Q: The target is a PIN domain-containing protein from bacteria, and a nanobody covers one patch of its surface. Both chains are numbered sequentially from their first residue.
Target sequence: MRLLLDTHVLIWWWTDRSLLPDTIDQMIESGADRIFVSSVNAWEIATKARLGKLPQLLPYLDRYEAAVLDADFKPLNLTMAHGLRAGAYDAPHRDPFDRMLAAQAELEGLTLLTRDPAFAAFPCQTLWHQPMLSEKRLTYRS
Starting nanobody: QVQLQESGGGLVQAGGSLRLSCAASGSNISNYVAGWYRQAPGKQREFVAISHDGKLIYAGSVKGRFTISRDNAKNTVYLQMNSLEPEDTAVYYCNVFRDFRGYWGQGTQVTVSA

Predicted structure:
């Protein structure tokens, strides 16, 4: 599969992999799929780090691109077409990071790896597998 | 590669103190971002304190009551917890982070009774 990471998924994969279901963690780790990370992920992470929400990452932001390549993730640049599509969605969801990720997933034919049910408002494909043992964090997409 | 073992948790009355320790093995952690996080039942793991390059950062809820410190000779990170409140009840986790790679301990339970 060609997967685009939601920003929270990328943050958890680097900082706290216990927040990922085992199936999602293995999907990212295994190398069987093509994992894409967006310039939007970088923007959101740098913003959160500056605001004190990711203090352990702040000292390492200058090594962010190297970390992406070392993980064999594919960088995905933001285009004018992505921006126009994100702005054009007739949906109540207002978060500009999420709208941009949805546009990139739709236009580039990527499946967005996210637990956030709000992405159902967009035409992009989403994926999240919750283990059968716990229903409290369930998010299902097709 | 880095293994972390927390200790020092337990049951304490409100207003009391505990000192948590996090012993690292496998690698020297002096150049890591070191920190403490906690998870109360039914809640997400949350930031408590970190130490990096002489800078100390605390969550607002613990500032002035908790102190993070290091002993690099013992490869160990500490959390001194004073004026404990029932709201501080949680499993406390040690974390070290460098260059987009982090390691977690198994956690130690802190229970603060009224």
């Amino acid at each position: 599969m060609r997967l685009l990471l939601d920003t929270h998924v990328l943050i958890w994969w680097w900082t706290d992999r216990s927040l990922l279901p085992d199936t999602i963690d293995q999907m990212i780790e295994s190398g069987a799929d093509r994992i894409f990370v967006s310039s939007v992920n970088a923007w959101e992470i740098a913003t959160k780090a500056r605001l004190g929400k990711l203090p352990q990452l702040l000292p390492y932001l200058d090594r962010y691109e190297a970390a992406v390549l070392d993980a064999d993730f594919k960088p995905l640049n933001l285009t004018m077409a992505h921006g126009l599509r994100a702005g054009a969605y007739d949906a109540p969801h207002r978060d500009p990071f999420d709208r941009m990720l949805a546009a990139q997933a739709e236009l580039e034919g990527l499946t967005l790896l996210t637990r956030d049910p709000a992405f159902a408002a967009f035409p992009c494909q989403t994926l999240w597998h919750q283990p059968m043992l716990s229903e409290k964090r369930l998010t299902y997409r097709s | 590669q880095v293994q972390l073992q927390e200790s020092g948790g337990g049951l304490v009355q409100a207003g009391g103190s505990l000192r948590l320790s996090c012993a690292a093995s496998g690698s020297n952690i002096s150049n890591y971002v070191a920190g403490w996080y906690r998870q109360a039942p039914g809640k997400q793991r949350e930031f408590v304190a970190i130490s990096h390059d002489g800078k100390l950062i605390y969550a607002g809820s613990v500032k002035g009551r908790f102190t993070i410190s290091r002993d690099n000779a013992k490869n160990t990170v500490y959390l001194q917890m004073n004026s404990l409140e029932p709201e501080d009840t949680a499993v406390y986790y040690c974390n070290v982070f460098r260059d987009f790679r982090g390691y977690w301990g198994q956690g130690t339970q802190v229970t603060v009774s009224a």
What does the covered surface look like, and how does the binder meet it?

A: It is mostly greasy, with charges at the edges. The target's Trp14, Leu57, Tyr60, Tyr64 and Ala67 form a largely hydrophobic patch, with Pro55, Gln56 and Pro59 beside it, and Asp16 and Arg63 supplying opposite charges. On the binder, CDR3 does much of the work: Phe100 sits against the greasy patch, Phe97 lies nearby, and Asp99 pairs with the target's Arg63. Val33 in CDR1 and Ile50 and His52 in CDR2 cover the Gln56 and proline side, while framework Arg45 pairs with the target's Asp16. All of this, structures and binding effects alike, is computed; nothing here has been measured.

Q: Start with Phe100→Val in CDR3. Phe100 touches the target's Trp14, Leu57, Tyr60, Arg63, Tyr64 and Ala67. If this were the only difference from the working design, would predicted binding remain the same?

A: No, it would decrease, and by a large margin in the predictions. The model offers no trustworthy pose for this mutant, so its new contacts can't be read. A likely reason is that valine is smaller and lacks the aromatic ring, leaving much of the greasy patch uncovered. The starting design remains the working design.

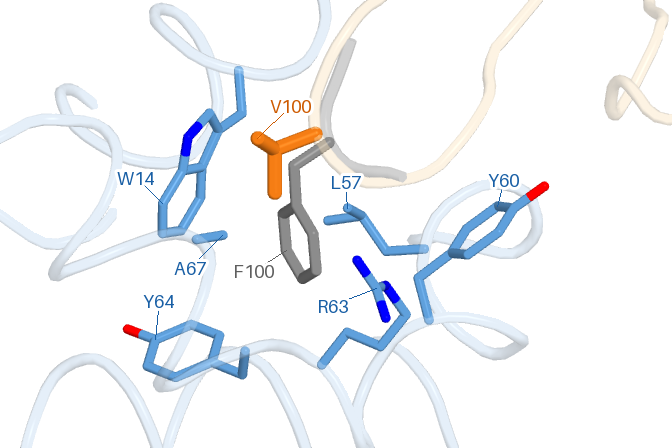
Phe100→Val laid onto the earlier design's pose, with the old side chain gray, the new one orange, and target residues Trp14, Leu57, Tyr60, Arg63, Tyr64 and Ala67 blue. Here and below, any dashes link polar atoms that lie close in one sampled model; the text goes by what most predictions agree on, which may be fewer bonds.

Q: Next is Asn95→Gln, also in CDR3. Asn95 only grazes the target's Thr15. I'd welcome your opinion on whether this change pushes the binder's predicted affinity up or down.

A: Up, according to the predictions. Gln95 now makes a hydrogen bond from its side chain to the backbone of the target's Thr15. Glutamine keeps asparagine's amide but is longer, which probably lets it reach. This mutant becomes the working design.

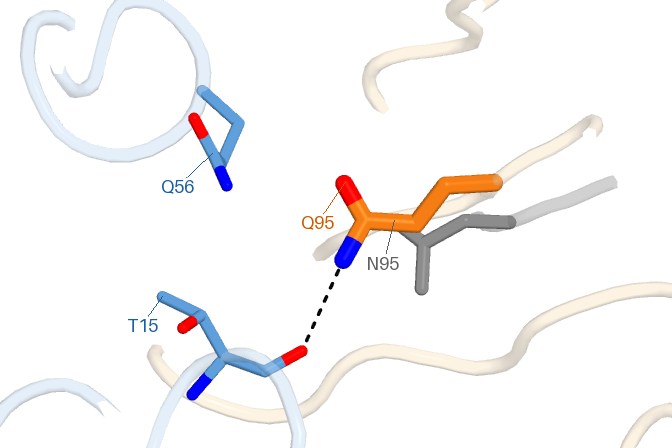
Asn95→Gln beside the target's Thr15 and Gln56.

Q: Now Asn31→Tyr in CDR1. Asn31 makes only slight contact with the target's Tyr60. Is predicted binding to the target worse or better with this change?

A: Neither; it is predicted to be about the same. Tyr31 also does no more than brush Tyr60. The larger aromatic side chain seems to find nothing substantial to rest on, which would fit the flat result. The working design keeps Asn31.

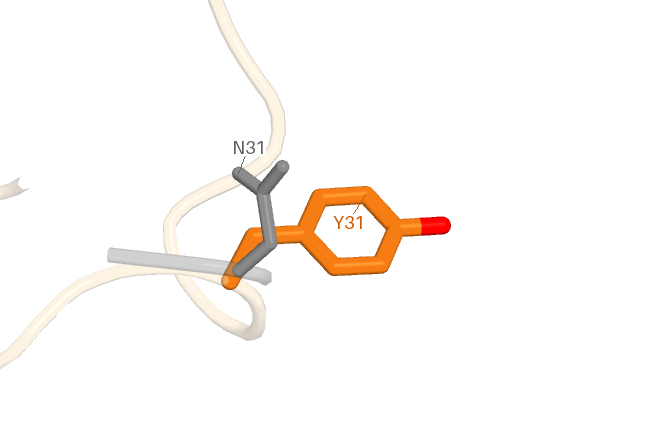
Asn31→Tyr in CDR1, with no target residue close enough to be drawn.

Q: Consider a double change in CDR3, Asp99→Glu/Phe100→Ser. Asp99 forms a salt bridge with the target's Arg63, and Phe100 covers the patch from Trp14 to Ala67. Kindly let me know what you would expect this to do to the strength of binding, if anything.

A: Probably weaken it greatly, on the predictions. No reliable pose comes out, so neither new residue's contacts can be described. Serine is small and polar, a poor substitute for phenylalanine on a greasy surface, but the two changes came together and their effects can't be separated. The working design stands.

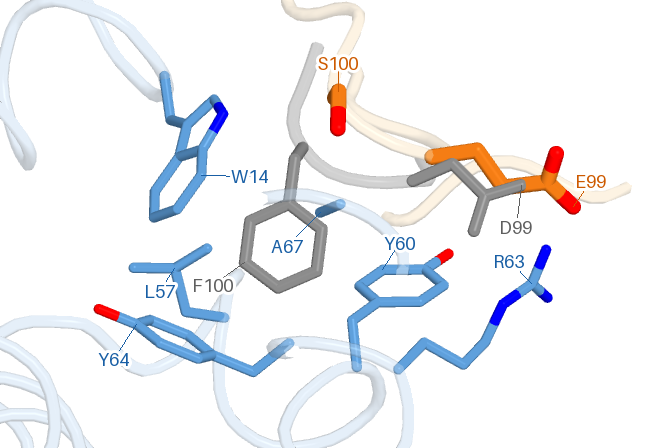
Asp99→Glu/Phe100→Ser laid onto the earlier design's pose, near the target's Trp14, Leu57, Tyr60, Arg63, Tyr64 and Ala67.

Q: Take Phe100→Val again, this time with Gln95 in place. Phe100 still touches Trp14, Leu57, Tyr60, Arg63, Tyr64 and Ala67 on the target. If that were the only difference from the working design, would predicted binding remain the same?

A: No, it would decrease, again by a wide margin in the predictions. Once more the model settles on no dependable pose. The added hydrogen bond from Gln95 evidently doesn't make up for the change, and the likely reason is as before: too little side chain and no ring. The working design keeps Phe100.

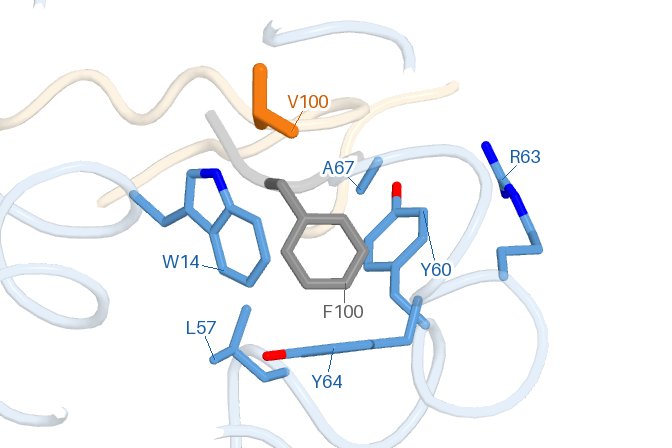
Phe100→Val in the design carrying Gln95, with the target's Trp14, Leu57, Tyr60, Arg63, Tyr64 and Ala67.

Q: Another CDR3 pair: Gln95→Arg/Asp99→Thr. Gln95 hydrogen-bonds to the backbone of the target's Thr15, and Asp99 is salt-bridged to Arg63. Would you say this pushes the predicted affinity up or down?

A: Down, and steeply, in the predictions. There is no pose to trust, so the new contacts are unknown. Threonine carries no charge to pair with the target's Arg63, which may be part of the trouble, but the arginine at 95 could matter too, and nothing here isolates either. The working design is unchanged.

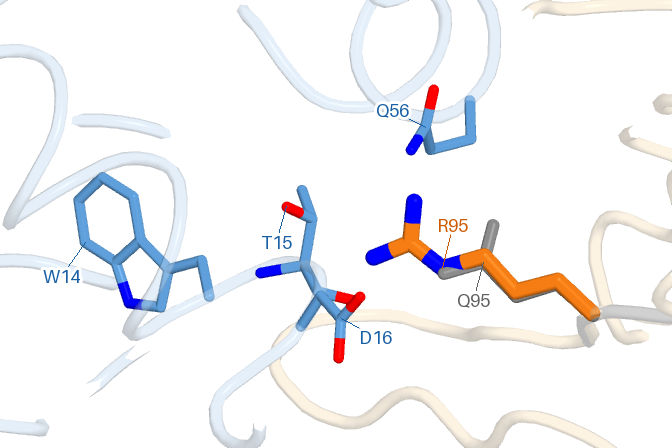
Gln95→Arg, from the Gln95→Arg/Asp99→Thr mutant, laid onto the earlier design's pose near the target's Trp14, Thr15, Asp16 and Gln56.

Q: What about Asp99→Gly/Phe100→Leu? These replace the salt bridge partner of the target's Arg63 and the phenylalanine on the greasy patch. Is predicted binding worse or better?

A: Worse, and far worse as modelled. Again no convincing pose emerges. Glycine has no side chain to pair with Arg63, and leucine is greasy but not aromatic; either loss could contribute, and the pair can't be untangled. The working design carries on as it was.

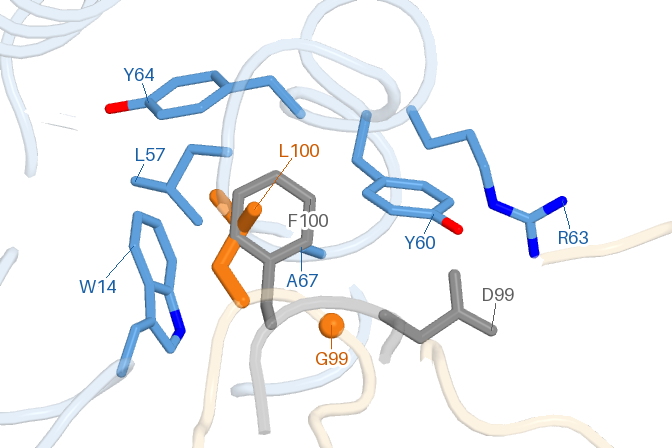
Asp99→Gly/Phe100→Leu near the target's Trp14, Leu57, Tyr60, Arg63, Tyr64 and Ala67.

Q: Moving to CDR1, try Val33→Asp. Val33 rests against the target's Gln56 and Tyr60. What would you expect this change to do to the strength of binding, if anything?

A: Probably weaken it, according to the predictions. Asp33 gains a hydrogen bond to the target's Tyr60 and still leans on that residue, but the packing on Gln56 is gone. The likely cost is placing a negative charge where a greasy side chain had fitted, a cost the new bond doesn't seem to repay. Val33 stays in the working design.

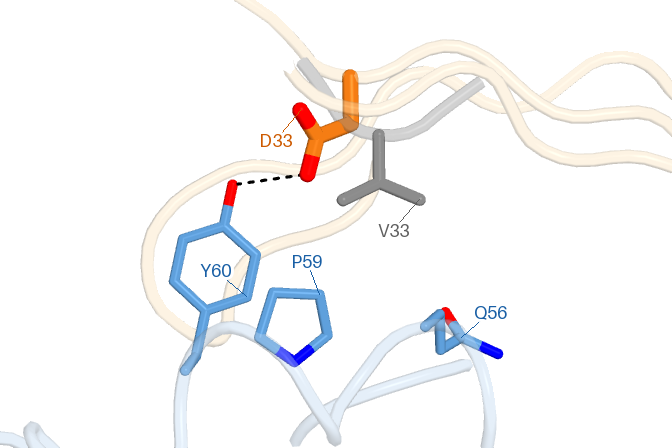
Val33→Asp beside the target's Gln56, Pro59 and Tyr60.

Q: In CDR2, consider Ile50→Leu. Ile50 packs against the target's Pro55. If this were the only difference from the working design, would predicted binding remain the same?

A: Yes, it would remain about the same in the predictions. Leu50 still packs on Pro55 and also reaches Gln56. The two side chains are equally greasy and equal in size, so a near tie is unsurprising. The working design keeps Ile50.

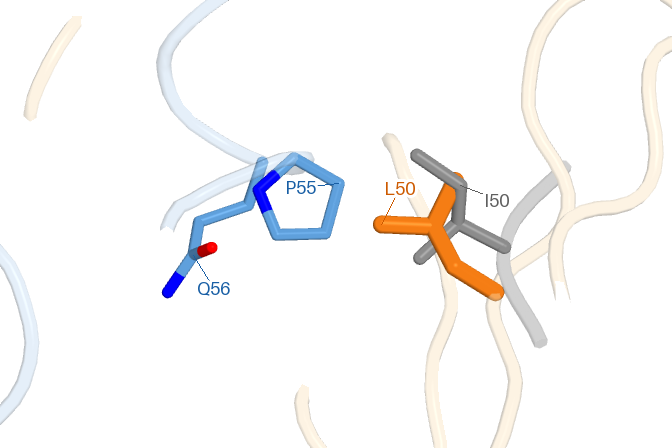
Ile50→Leu beside the target's Pro55 and Gln56.

Q: Back in CDR3, there is Arg98→Lys. Arg98 lies against the target's Tyr60. Does this change push the predicted affinity up or down?

A: Neither direction, it seems; the prediction is about level. Lys98 also lies against Tyr60, and the backbone of the binder's Phe97 gains a hydrogen bond to that same tyrosine. Both side chains are long and positively charged, which probably explains the similarity. Arg98 stays in the working design.

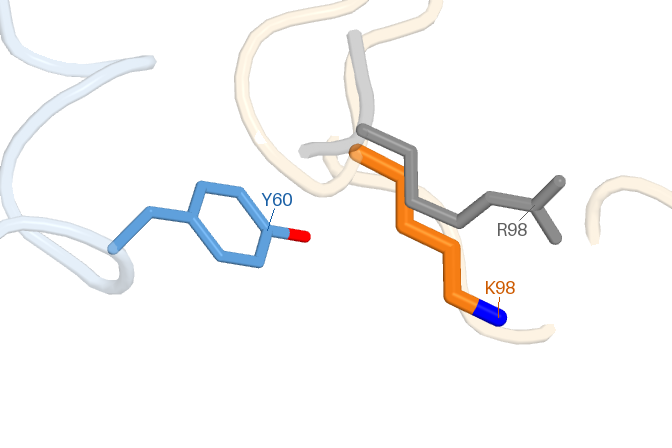
Arg98→Lys beside the target's Tyr60.

Q: Now Arg98→Ile/Phe100→Tyr together. Arg98 packs on the target's Tyr60, and Phe100 covers Trp14, Leu57, Tyr60, Arg63, Tyr64 and Ala67. Is predicted binding worse or better with both?

A: Worse, in the predictions. Tyr100 keeps all of Phe100's contacts and adds a hydrogen bond to the backbone of Tyr60, while Ile98 now hardly meets that residue. Elsewhere, the binder's Trp104 loses its hydrogen bond to the backbone of Thr15, though Val33, Gln44 and Phe97 each gain some packing. The contacts don't settle which change is to blame. The working design is kept.

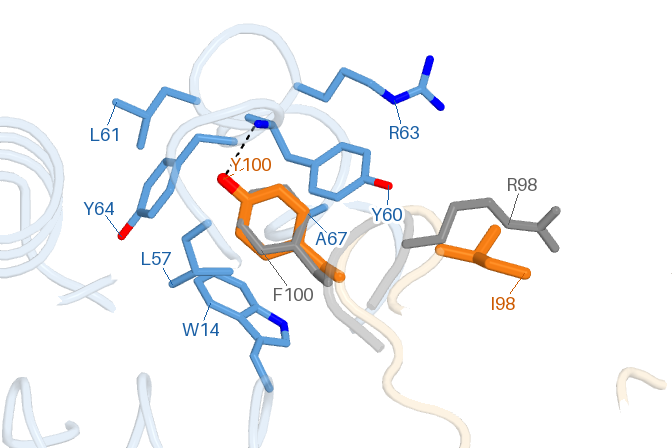
Arg98→Ile/Phe100→Tyr near the target's Trp14, Leu57, Tyr60, Leu61, Arg63, Tyr64 and Ala67.

Q: Next, Asn28→Ser/Gly102→Ser. Asn28, in CDR1, has no steady contact with the target, and Gly102, in CDR3, just grazes Trp14. What would you expect this pair to do to the strength of binding, if anything?

A: Probably strengthen it, on the predictions. Ser102 hydrogen-bonds to the backbone of the target's Trp14 and Thr15, while Ser28 still has no steady contact. Gln44 now packs on Leu19, Arg45 bonds to Ser18 and Ile57 packs on Pro55, though Trp104 loses its bond to the Thr15 backbone. Serine brings a polar side chain that glycine lacks, so position 102 is the likelier source, but the pair was never split. This mutant becomes the working design.

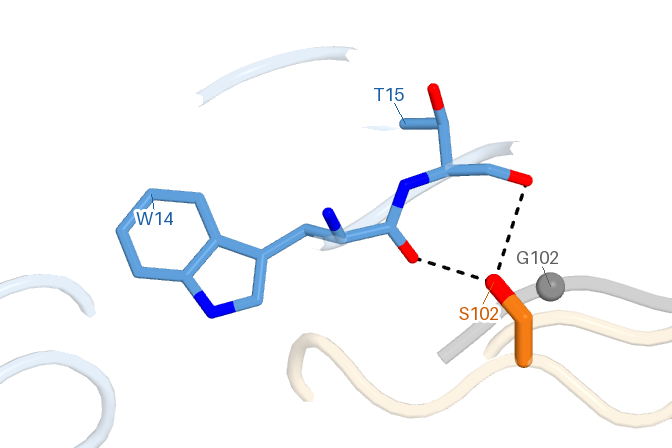
Gly102→Ser, from the Asn28→Ser/Gly102→Ser mutant, beside the target's Trp14 and Thr15.

Q: On that background, take Asp99→Tyr alone. Asp99 packs on the target's Arg63 and forms a salt bridge with it. If this were the only difference from the working design, would predicted binding remain the same?

A: No, it would decrease in the predictions. Tyr99 packs on Tyr60 and Arg63 and hydrogen-bonds to Arg63, and Phe97's backbone gains a bond to Tyr60. What is missing is the negative charge facing a positive one, which probably outweighs the extra contact. The working design keeps Asp99.

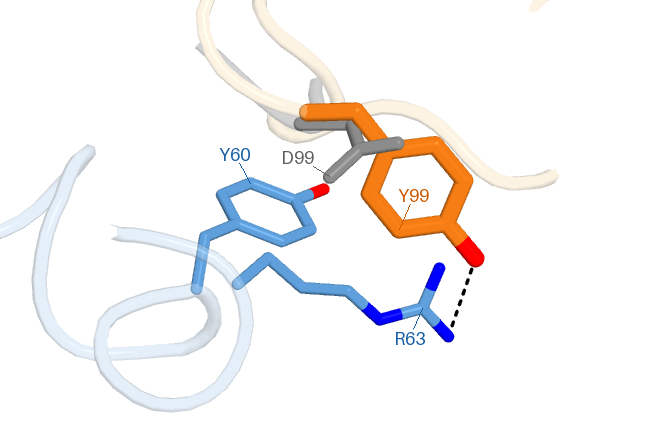
Asp99→Tyr beside the target's Tyr60 and Arg63.

Q: Return to CDR1 for Val33→Ile. Val33 packs on the target's Gln56 and Tyr60. Up or down for the predicted affinity?

A: Up, as modelled. Ile33 is listed against Gln56 only, so the contacts alone don't explain the gain. Isoleucine is slightly larger and just as greasy, and may simply fill the space better. This mutant becomes the working design.

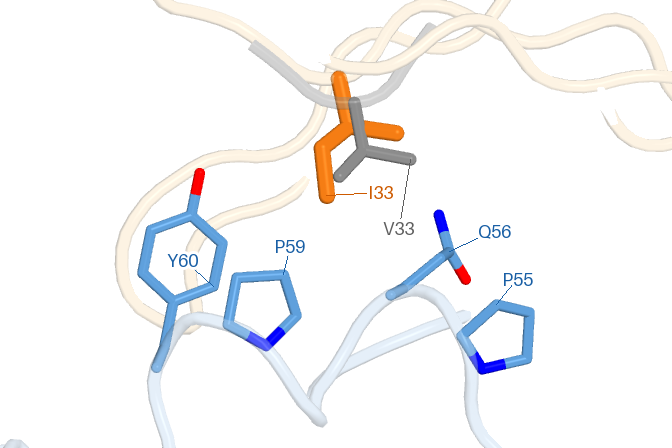
Val33→Ile beside the target's Pro55, Gln56, Pro59 and Tyr60.

Q: Consider Phe100→Met. Phe100 is still spread over Trp14, Leu57, Tyr60, Arg63, Tyr64 and Ala67 of the target. Is predicted binding worse or better?

A: Far worse, in the predictions. Yet Met100 keeps every one of those contacts except Arg63. Since methionine is long and greasy, the missing aromatic ring is the likeliest reason. Phe100 stays in the working design.

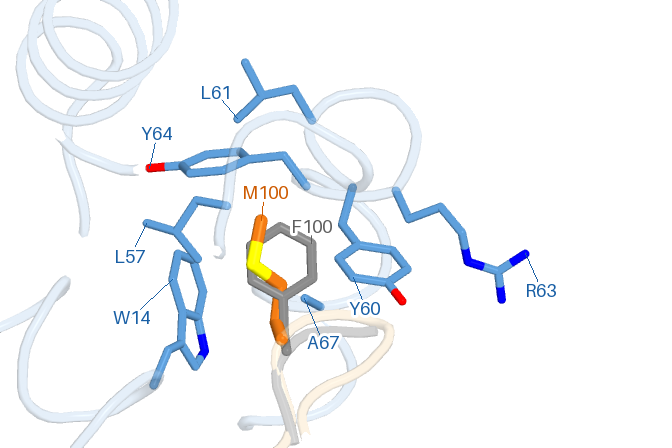
Phe100→Met near the target's Trp14, Leu57, Tyr60, Leu61, Arg63, Tyr64 and Ala67.

Q: Then Ile33→Tyr, at the CDR1 position that packs on the target's Gln56. What would you expect it to do to the strength of binding, if anything?

A: Probably weaken it severely, by the predictions. Tyr33 still packs on Gln56, but Ser102 loses its hydrogen bond to the Trp14 backbone, keeping only some packing on Thr15 as a new contact. Tyrosine is probably too bulky for this spot. The working design keeps Ile33.

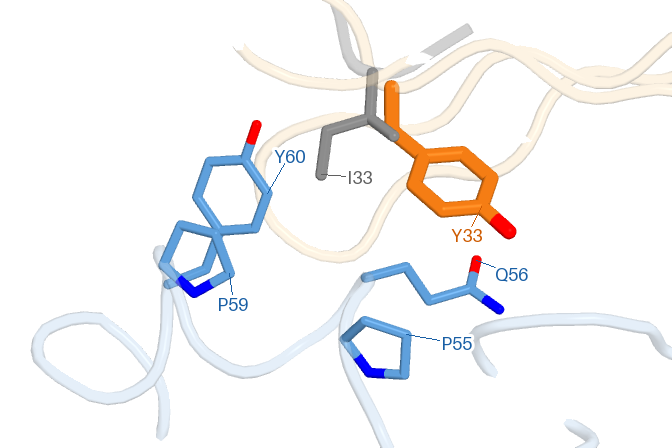
Ile33→Tyr beside the target's Pro55, Gln56, Pro59 and Tyr60.

Q: And Asp99→Val? In the current pose Asp99 only skims the target's Tyr60 and Arg63. If this were the only difference from the working design, would predicted binding remain the same?

A: No, it would decrease, and heavily, in the predictions. Val99 packs on both residues, and Trp104 regains its bond to the Thr15 backbone, but Gln95 loses a hydrogen bond to Gln56 and Gln44 its packing on Leu19. Losing the negative charge near Arg63 is a plausible cause, though with Asp99 touching so lightly here, the contacts don't fully account for the size of the drop. The working design stays.

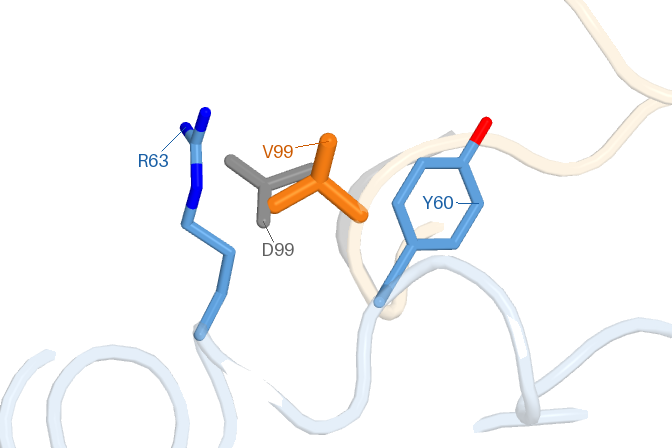
Asp99→Val beside the target's Tyr60 and Arg63.

Q: Where does that leave the best design, and how does it differ from the start?

A: It carries Asn28→Ser, Val33→Ile, Asn95→Gln and Gly102→Ser, and is predicted to bind far better than the starting nanobody.
Final design: QVQLQESGGGLVQAGGSLRLSCAASGSSISNYIAGWYRQAPGKQREFVAISHDGKLIYAGSVKGRFTISRDNAKNTVYLQMNSLEPEDTAVYYCQVFRDFRSYWGQGTQVTVSA

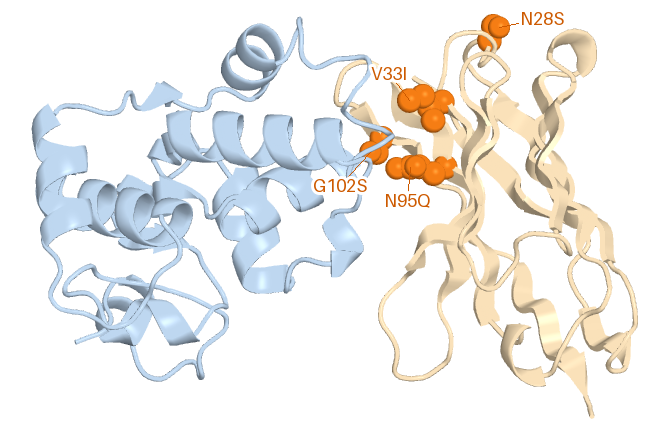
The whole final complex, with the target pale blue, the binder pale orange, and the side chains that differ from the start shown as orange spheres.

Q: What, then, does this target want from a binder?

A: The predictions favor a phenylalanine at position 100, spread over the target's Trp14, Leu57, Tyr60, Tyr64 and Ala67. Valine and methionine each cost a great deal there on their own; serine, leucine and tyrosine also did badly, but only alongside other changes. Position 99 favors aspartate near the target's Arg63: tyrosine and valine both lose ground, while glutamate was never tried alone.

Position 33 wants a mid-sized greasy side chain, isoleucine ahead of valine, and neither a charge nor a bulky tyrosine. Position 50 accepts isoleucine or leucine against Pro55, and position 98 accepts arginine or lysine against Tyr60. Near Thr15, a side chain that can hydrogen-bond to the target's backbone looks useful: glutamine at 95 clearly, serine at 102 probably, since it arrived with Ser28. Framework Arg45, facing Asp16, is part of the predicted interface but was never varied.

The main things to avoid are shrinking or flattening out the aromatic contact at 100, removing the negative charge at 99, and counting contacts as proof of strength: several mutants keep or gain them and are still predicted to bind worse.